# Substitutions in a minibinder against bacteriohemerythrin

Target, bacteriohemerythrin from Planctomycetota: MKKGATMALFHWNDSYSVGIDAMDRQHQCLIELISRLYDAMRQGQGDAEVGKTVRGLARYAQRHFAAEEALMRQIGFPQLTSHQAEHKALTDKVGRMTADLDAGKKVAAVHLATFLKDWLVQHIQQEDRRYGAFICNGEPVHK

Starting binder, 87 residues: GPNLFGMTVDEQVDYLQDVADETKSPRVKSAADDALFYLQEYQLLERQFEGMSSRRDLAKNRRERAEIMAHINLFIRRFLVAYAAAQ

Predicted starting complex, target first:
Amino acid sequence: MKKGATMALFHWNDSYSVGIDAMDRQHQCLIELISRLYDAMRQGQGDAEVGKTVRGLARYAQRHFAAEEALMRQIGFPQLTSHQAEHKALTDKVGRMTADLDAGKKVAAVHLATFLKDWLVQHIQQEDRRYGAFICNGEPVHK
Amino acid sequence: GPNLFGMTVDEQVDYLQDVADETKSPRVKSAADDALFYLQEYQLLERQFEGMSSRRDLAKNRRERAEIMAHINLFIRRFLVAYAAAQ
């Protein structure tokens, strides 16, 4: 293996599935992007490359949150507003990190990557799986 | 304008990331971000395809990539319109 066996922060686990293929794929993309940020820091990549990785993660996360919220709105998911608040808090935190990098400030990107990993796993298991369950057991999804 | 349709997916991602990071046009940035979203999903599916052996999984992956590619083509065209308008 060209990069060695010590580089991965975490990988997709089938227990993270919310039962919706498109959302599971987007969660897998987020996991890959968070892992790339972690690897960039551990490999000692320069601030420019780390910044590019953080901005790429932020861009993808914002798009994913919009798609997830649109799904929740379509199905009438009762906790949409609290979900939006969690997404905004994460987006704001990543935005502050990006601004610090652009200003030349030292940034603990490895700490951000582990925070994002823990946040994403907790968010999927505690919140996102609820909208998957709601589709199966809740009110019919409108077309 | 740039010849995006002549680029590989990896080249498209690199180009569009640079534009999104450097542009002063919010419209151009938003259009690049939209295209990048689908391009990054396509890259994931390509990496997963390399590790698959199940005929059913391979077929599903090919279908998903084809669907994603249709979105990529649409959003690259929208990007080119926004980019041209910003010049």

The site is a helical surface of the target, where positively charged Arg25, Lys52, Arg55, Arg59 and Arg63 lie near Cys29, Leu33, Gly56 and Tyr60. All structures and binding outcomes here are computed, with no experiment behind them. Each candidate is built on the best design so far, the baseline, and compared with it.

## Asp21 to Gly, Glu41 to Asp

Binder Asp21, in helix 1, forms salt bridges with target Arg55 and Arg59. Binder Glu41, in helix 2, pairs with target Arg25, touches Cys29 and hydrogen-bonds to Tyr60. Does this candidate outperform the baseline?

Prediction: No, it underperforms. Gly21 makes no lasting contact, while Asp41 keeps target Arg25 and Tyr60 but misses Cys29. The lost salt bridges may matter, though either substitution could be responsible.

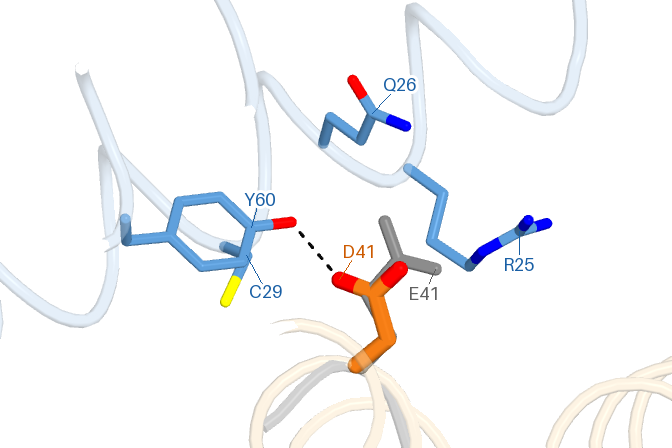
Glu41 to Asp near target Arg25, Cys29 and Tyr60, with the old side chain gray, the new one orange and the target's residues blue. Each close-up shows one of several predicted models, with close polar atoms joined by dashes; only those that persist from model to model count as bonds in the text.

## Leu45 to Phe

Binder Leu45, in helix 2, rests against target Arg25. What is the verdict?

Prediction: Strongly detrimental. Phe45 still touches that arginine, so the contacts do not explain the drop. The ring may be too bulky here.

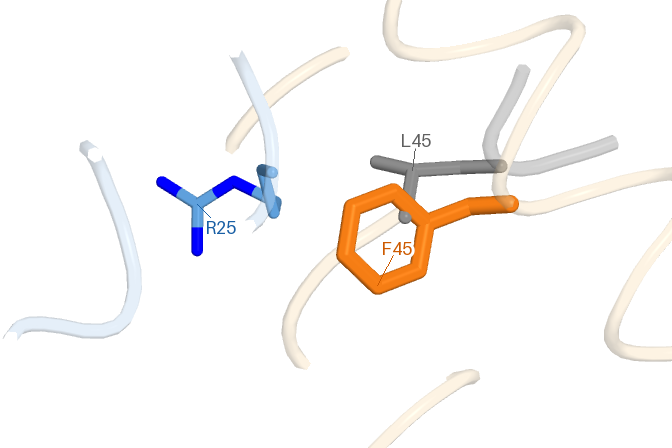
Leu45 to Phe beside target Arg25.

## Asp21 to Gln, Phe37 to Met

Binder Asp21 pairs with target Arg55 and Arg59, and binder Phe37, in helix 2, lies against target Gln26, Tyr60 and Arg63. Should we worry about binding?

Prediction: Yes, it worsens greatly. Met37 keeps the same neighbours, but Gln21 trades its salt bridges for a hydrogen bond to target Arg55. Binder Asp18 also loses target Lys52. Removing the charge, the ring or both could account for this.

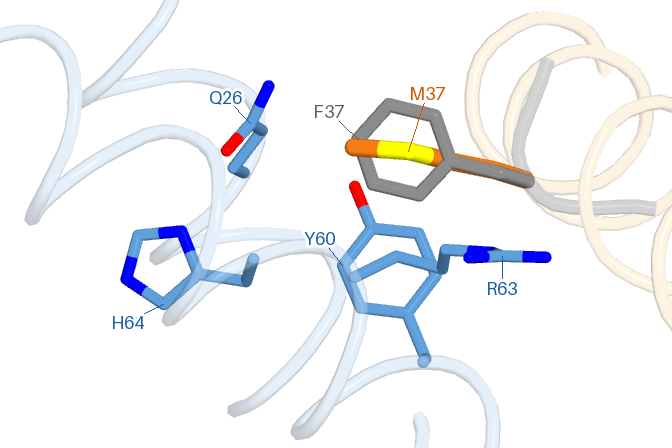
Phe37 to Met among target Gln26, Tyr60 and Arg63.

## Asp34 to Tyr

Binder Asp34, in helix 2, forms a salt bridge with target Arg63. True or false: candidate and baseline should bind about equally?

Prediction: False; the candidate binds far worse. Tyr34 touches and hydrogen-bonds to the arginine, but a large neutral ring is probably a poor substitute for a compact charged partner.

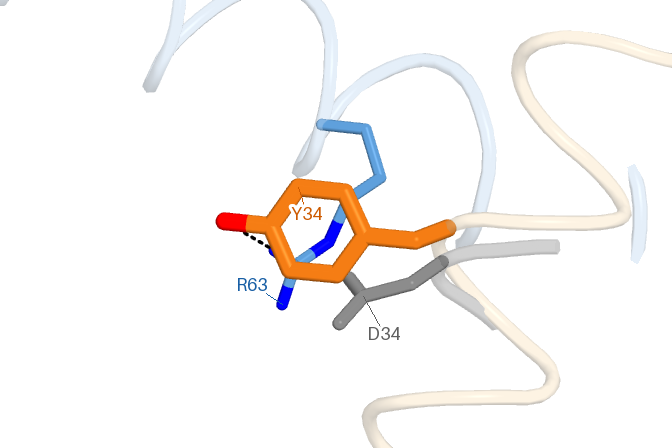
Asp34 to Tyr beside target Arg63.

## Ala20 to Glu, Leu44 to Thr

Binder Ala20, in helix 1, touches target Arg59. Binder Leu44, in helix 2, covers target Arg25, Gln28 and Cys29. Do these substitutions impair binding?

Prediction: Yes, severely. Glu20 gains a salt bridge with target Arg59, while Thr44 retains only Cys29. Reduced packing at 44 or crowding at 20 may outweigh the new charge pair.

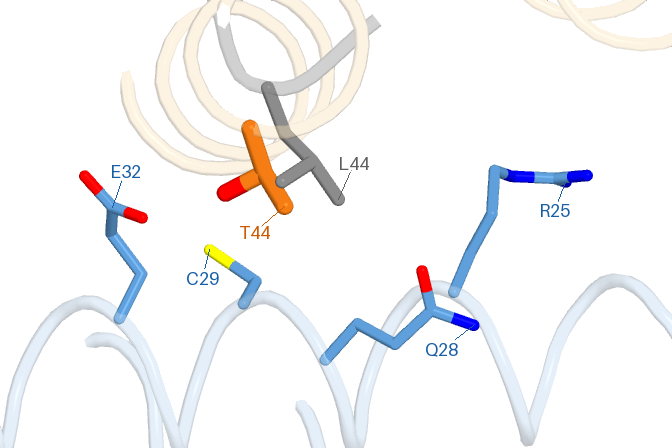
Leu44 to Thr near target Arg25, Gln28 and Cys29.

## Asp14 to Glu, Leu44 to Gln

Binder Asp14, in helix 1, only grazes target Lys52, while binder Leu44 sits against target Arg25, Gln28 and Cys29. For someone choosing which to order, is the candidate expected to bind better or worse?

Prediction: Much worse. The model cannot place the binder reliably, so new contacts are unknown. Losing the hydrophobic leucine seems a likelier cause than lengthening an acid, though it is not tested alone.

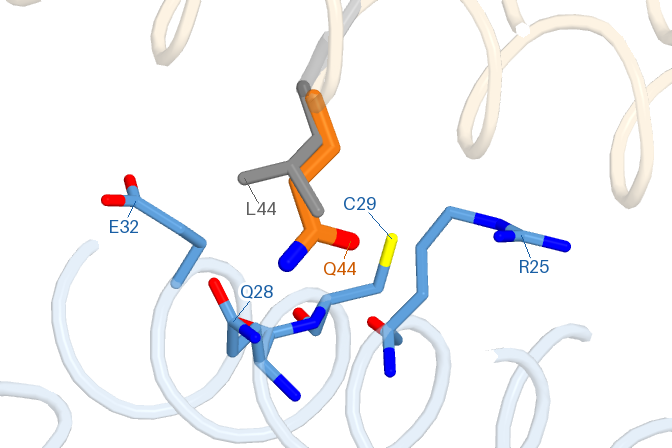
Leu44 to Gln, laid onto the earlier design's pose, near target Arg25, Gln28 and Cys29.

## Gln40 to Asn, Glu41 to Met

Both binder residues, neighbours in helix 2, touch target Tyr60, and Glu41 also meets target Arg25 and Cys29. Is it fair to expect this candidate to beat the baseline?

Prediction: No, it falls far short, and no dependable binding arrangement emerges. Shortening one side chain while removing the other's polar tip may weaken the hold around target Tyr60 and Arg25.

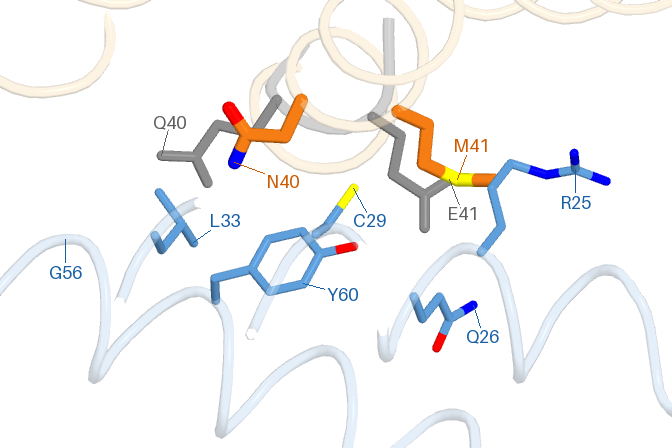
Gln40 to Asn and Glu41 to Met near target Arg25, Cys29 and Tyr60.

## Phe37 to Ile

The ring of binder Phe37 contacts target Gln26, Tyr60 and Arg63. How is this substitution judged?

Prediction: Very harmful. Ile37 keeps target Tyr60 and Arg63 but loses Gln26. Hydrophobicity alone seems insufficient, and a broad, flat ring probably fits this surface better.

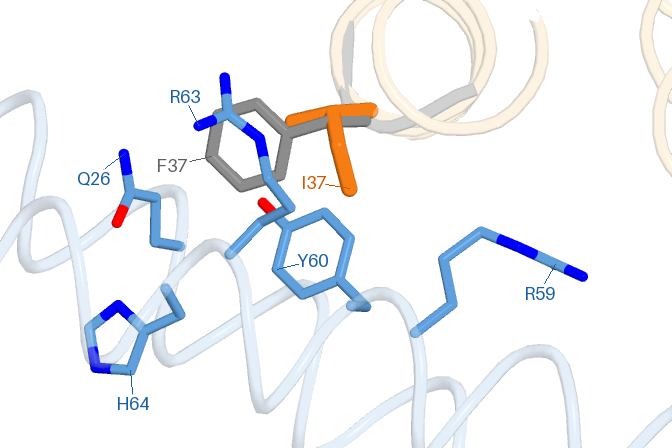
Phe37 to Ile among target Gln26, Tyr60 and Arg63.

## Glu41 to Tyr

Binder Glu41 links target Arg25, Cys29 and Tyr60. Is there reason to fear for binding?

Prediction: Yes, it drops sharply. Tyr41 hydrogen-bonds to target Arg25 and touches Cys29 but leaves Tyr60, and binder Leu45 loses its contact with the arginine. The ring probably cannot fit where a slender polar side chain does.

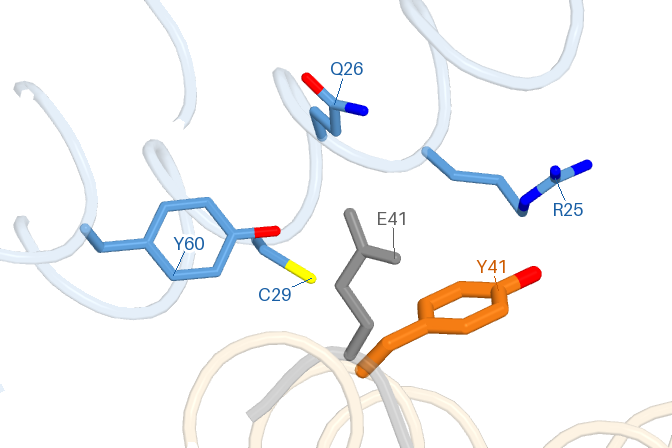
Glu41 to Tyr near target Arg25, Cys29 and Tyr60.

## Gln40 to Trp

Binder Gln40 touches only target Tyr60. Claim: the modelled binding stays about the same. True or false?

Prediction: False; the candidate binds better and becomes the baseline. Trp40 spreads across target Leu33, Gly56, Arg59 and Tyr60. Glycine has no side chain, so it likely leaves a hollow that the large ring fills. Hydrogen bonds also appear from binder Gln43 to target Arg36 and from the backbone of binder Ala20 to target Arg59.

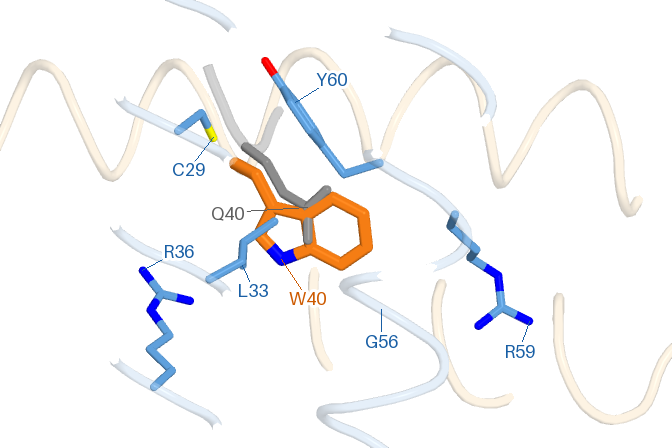
Gln40 to Trp among target Leu33, Gly56, Arg59 and Tyr60.

## Trp40 to Met

Binder Trp40 now covers target Leu33, Gly56, Arg59 and Tyr60. Does methionine impair binding?

Prediction: Yes, it does. Met40 touches target Cys29, Leu33 and Tyr60 but misses Gly56 and Arg59, and both newly gained hydrogen bonds disappear. A flexible chain probably fills the hollow less well than a ring.

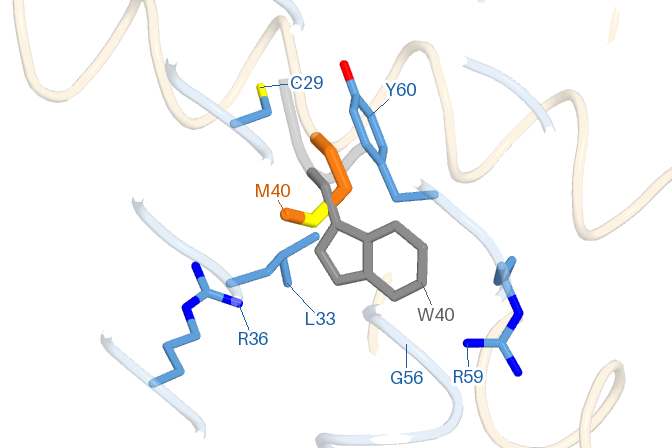
Trp40 to Met near target Cys29, Leu33, Gly56 and Tyr60.

## Gln48 to Tyr, Ile68 to Asp

Binder Gln48, in helix 2, hydrogen-bonds to target Gln28. Binder Ile68, in helix 3, just brushes target Arg25. As a design to order, does this look stronger or weaker than the baseline?

Prediction: Far weaker. Asp68 gains a salt bridge with target Arg25, but Tyr48 hardly reaches Gln28. The lost hydrogen bond, or a charge replacing a hydrophobic residue, could be the cost.

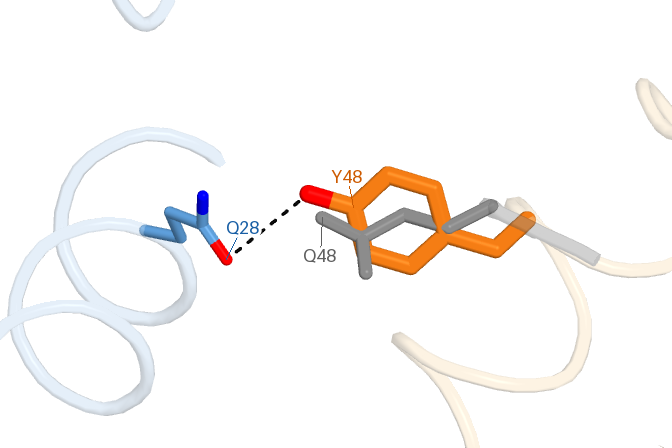
Gln48 to Tyr beside target Gln28.

## Asp14 to Glu, Trp40 to Phe

In this baseline, binder Asp14 forms a salt bridge with target Lys52, and binder Trp40 spans target Leu33, Gly56, Arg59 and Tyr60. Does the candidate come out ahead?

Prediction: No, it is on par, so the baseline stays. Glu14 preserves the salt bridge, and Phe40 keeps target Leu33, Gly56 and Tyr60. The smaller ring seems adequate, even though its Arg59 contact and binder Ala20's backbone hydrogen bond are gone.

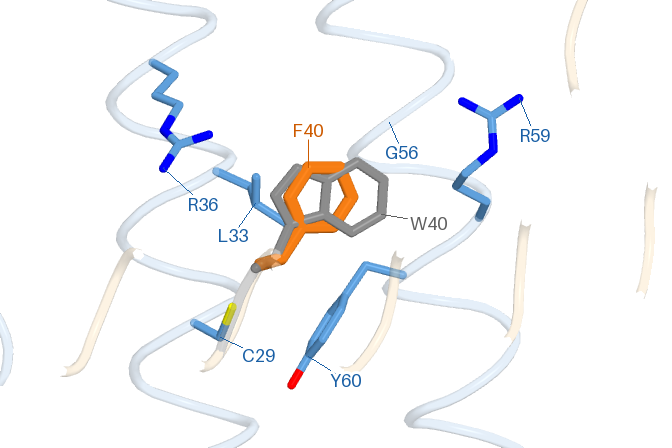
Trp40 to Phe among target Leu33, Gly56, Arg59 and Tyr60.

## Ala20 to Leu

The backbone of binder Ala20 hydrogen-bonds to target Arg59. What is the verdict here?

Prediction: Detrimental. Leu20 presses against the arginine without that bond. Binder Trp40 loses its packing with target Arg59, and binder Asp21 with target Arg55, suggesting that the added bulk disturbs neighbouring contacts.

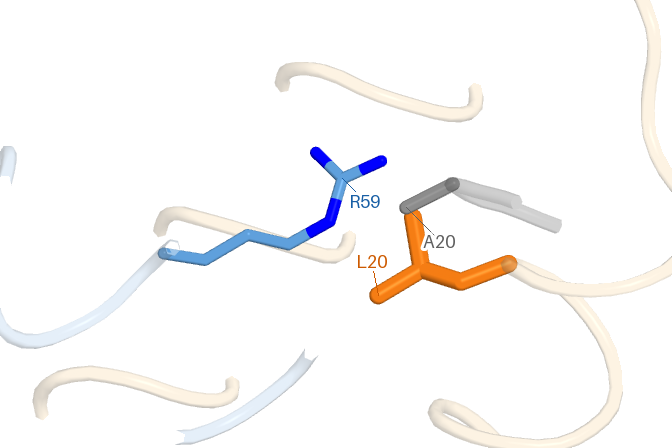
Ala20 to Leu beside target Arg59.

## Asp34 to Glu, Glu41 to Ile

Binder Asp34 pairs with target Arg63, and binder Glu41 engages target Arg25, Cys29 and Tyr60. Might these substitutions wreck binding?

Prediction: Yes, it worsens greatly. Glu34 scarcely meets target Arg63, and Ile41 only skims Gln26, Cys29 and Tyr60. Both salt bridges vanish, so neither loss can be singled out. Keeping the charge at 34 apparently does not guarantee the geometry for pairing.

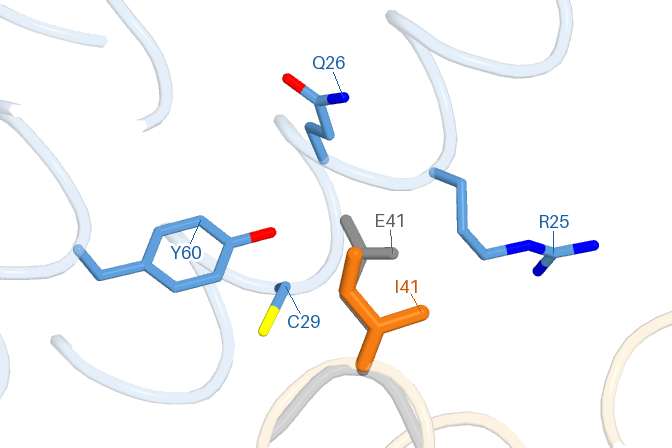
Glu41 to Ile near target Arg25, Gln26, Cys29 and Tyr60.

## Leu39 to Gly, Trp40 to Met

Binder Leu39, in helix 2, has no persistent target contact, while adjacent Trp40 covers target Leu33, Gly56, Arg59 and Tyr60. True or false: predicted binding is about unchanged?

Prediction: False; the candidate binds worse. Gly39 makes no lasting contact either, and Met40 holds only target Leu33 and Tyr60. Methionine alone also fares worse, so losing the ring may suffice, although glycine can destabilize a helix.

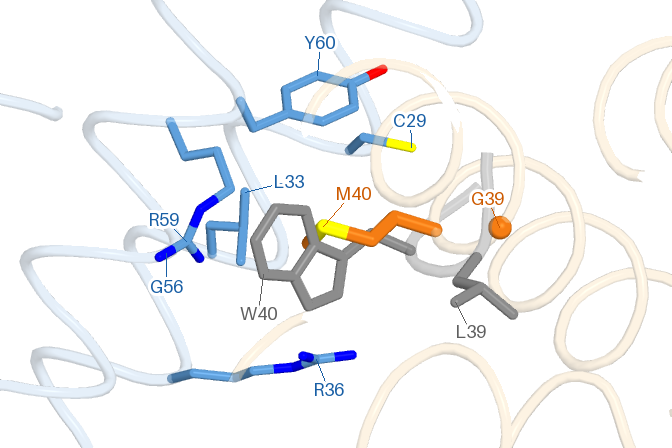
Leu39 to Gly and Trp40 to Met near target Leu33, Gly56 and Tyr60.

## Lys29 to Glu, Glu41 to Gln

Binder Lys29, in helix 2, sits near target Arg59, which is also positive. Binder Glu41 pairs with target Arg25 and contacts Cys29 and Tyr60. Is binding impaired?

Prediction: No, it improves, and this candidate becomes the baseline. Glu29 forms a salt bridge with target Arg59. Gln41 hydrogen-bonds to target Arg25 and still touches Cys29 and Tyr60, while binder Phe37 gains target His64. Turning repulsion into attraction plausibly helps, with glutamine preserving glutamate's shape, but neither substitution is tested alone.

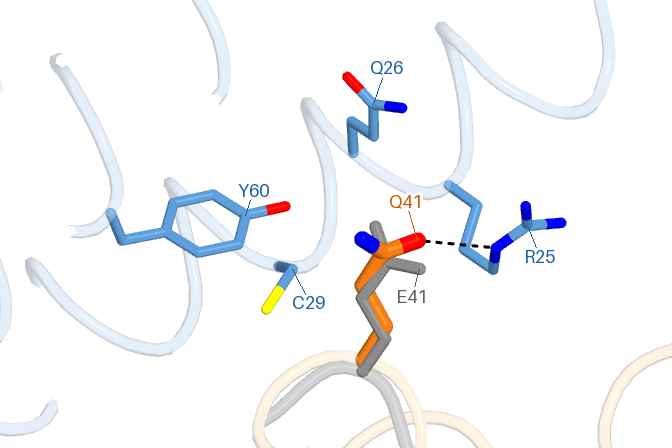
Glu41 to Gln near target Arg25, Cys29 and Tyr60.

## Ala20 to Tyr, Trp40 to Val

Binder Ala20 touches target Arg59 and bonds to it through the backbone. Binder Trp40 lies across target Leu33, Gly56, Arg59 and Tyr60. If we order this candidate, should we expect better or worse binding?

Prediction: Worse, so the baseline stands. Tyr20 merely rests on target Arg59, and Val40 reaches only Cys29 and Tyr60. Binder Asp21 and Glu29 both lose their salt bridges to target Arg59. Crowding at 20 and an unfilled hollow at 40 may both contribute.

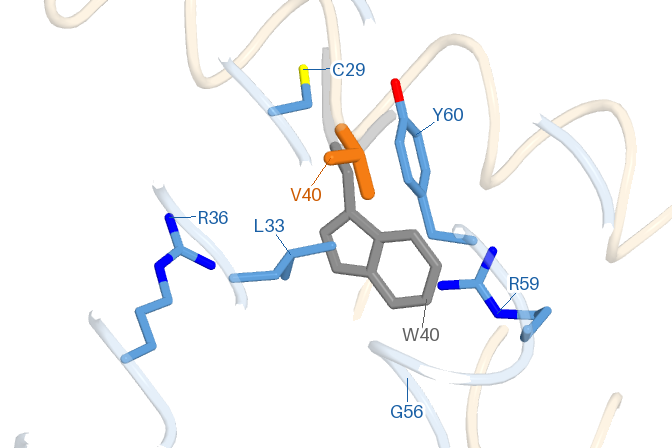
Trp40 to Val near target Cys29, Leu33, Gly56 and Tyr60.

## What this target wants from a binder

The best design carries Lys29 to Glu, Gln40 to Trp and Glu41 to Gln. It is predicted to bind far better than the start, with a confidently modelled interface.

Its sequence: GPNLFGMTVDEQVDYLQDVADETKSPRVESAADDALFYLWQYQLLERQFEGMSSRRDLAKNRRERAEIMAHINLFIRRFLVAYAAAQ

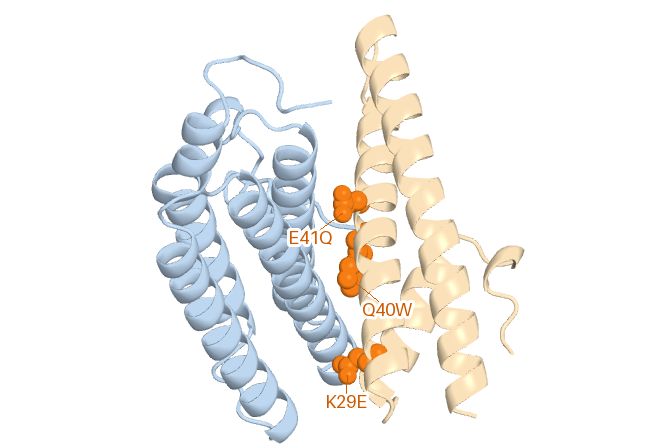
The whole final complex, with the target pale blue, the binder pale orange and side chains that differ from the start as orange spheres.

The predictions favor acidic binder residues facing the target's positive charges: positions 14 and 18 at Lys52, 21 at Arg55 and Arg59, 29 and 33 at Arg59, and a short aspartate at 34 for Arg63. Not all of these are tested individually.

They also favor aromatic rings around target Tyr60, with phenylalanine at binder position 37 and tryptophan, or perhaps phenylalanine, at 40 to reach target Leu33 and Gly56. Binder position 41 suits a slender polar residue, glutamine or glutamate, spanning target Arg25 and Tyr60. The best design also keeps leucines at 44 and 45, against target Cys29 and Arg25 respectively, and glutamine at 48 for target Gln28.

In the binder, the predictions argue against bulk at 20, rings at 34, 41 or 45, non-aromatic residues at 37 or 40, and probably polar residues at 44. An added salt bridge is no assurance of better predicted binding when packing or hydrogen bonds are lost elsewhere.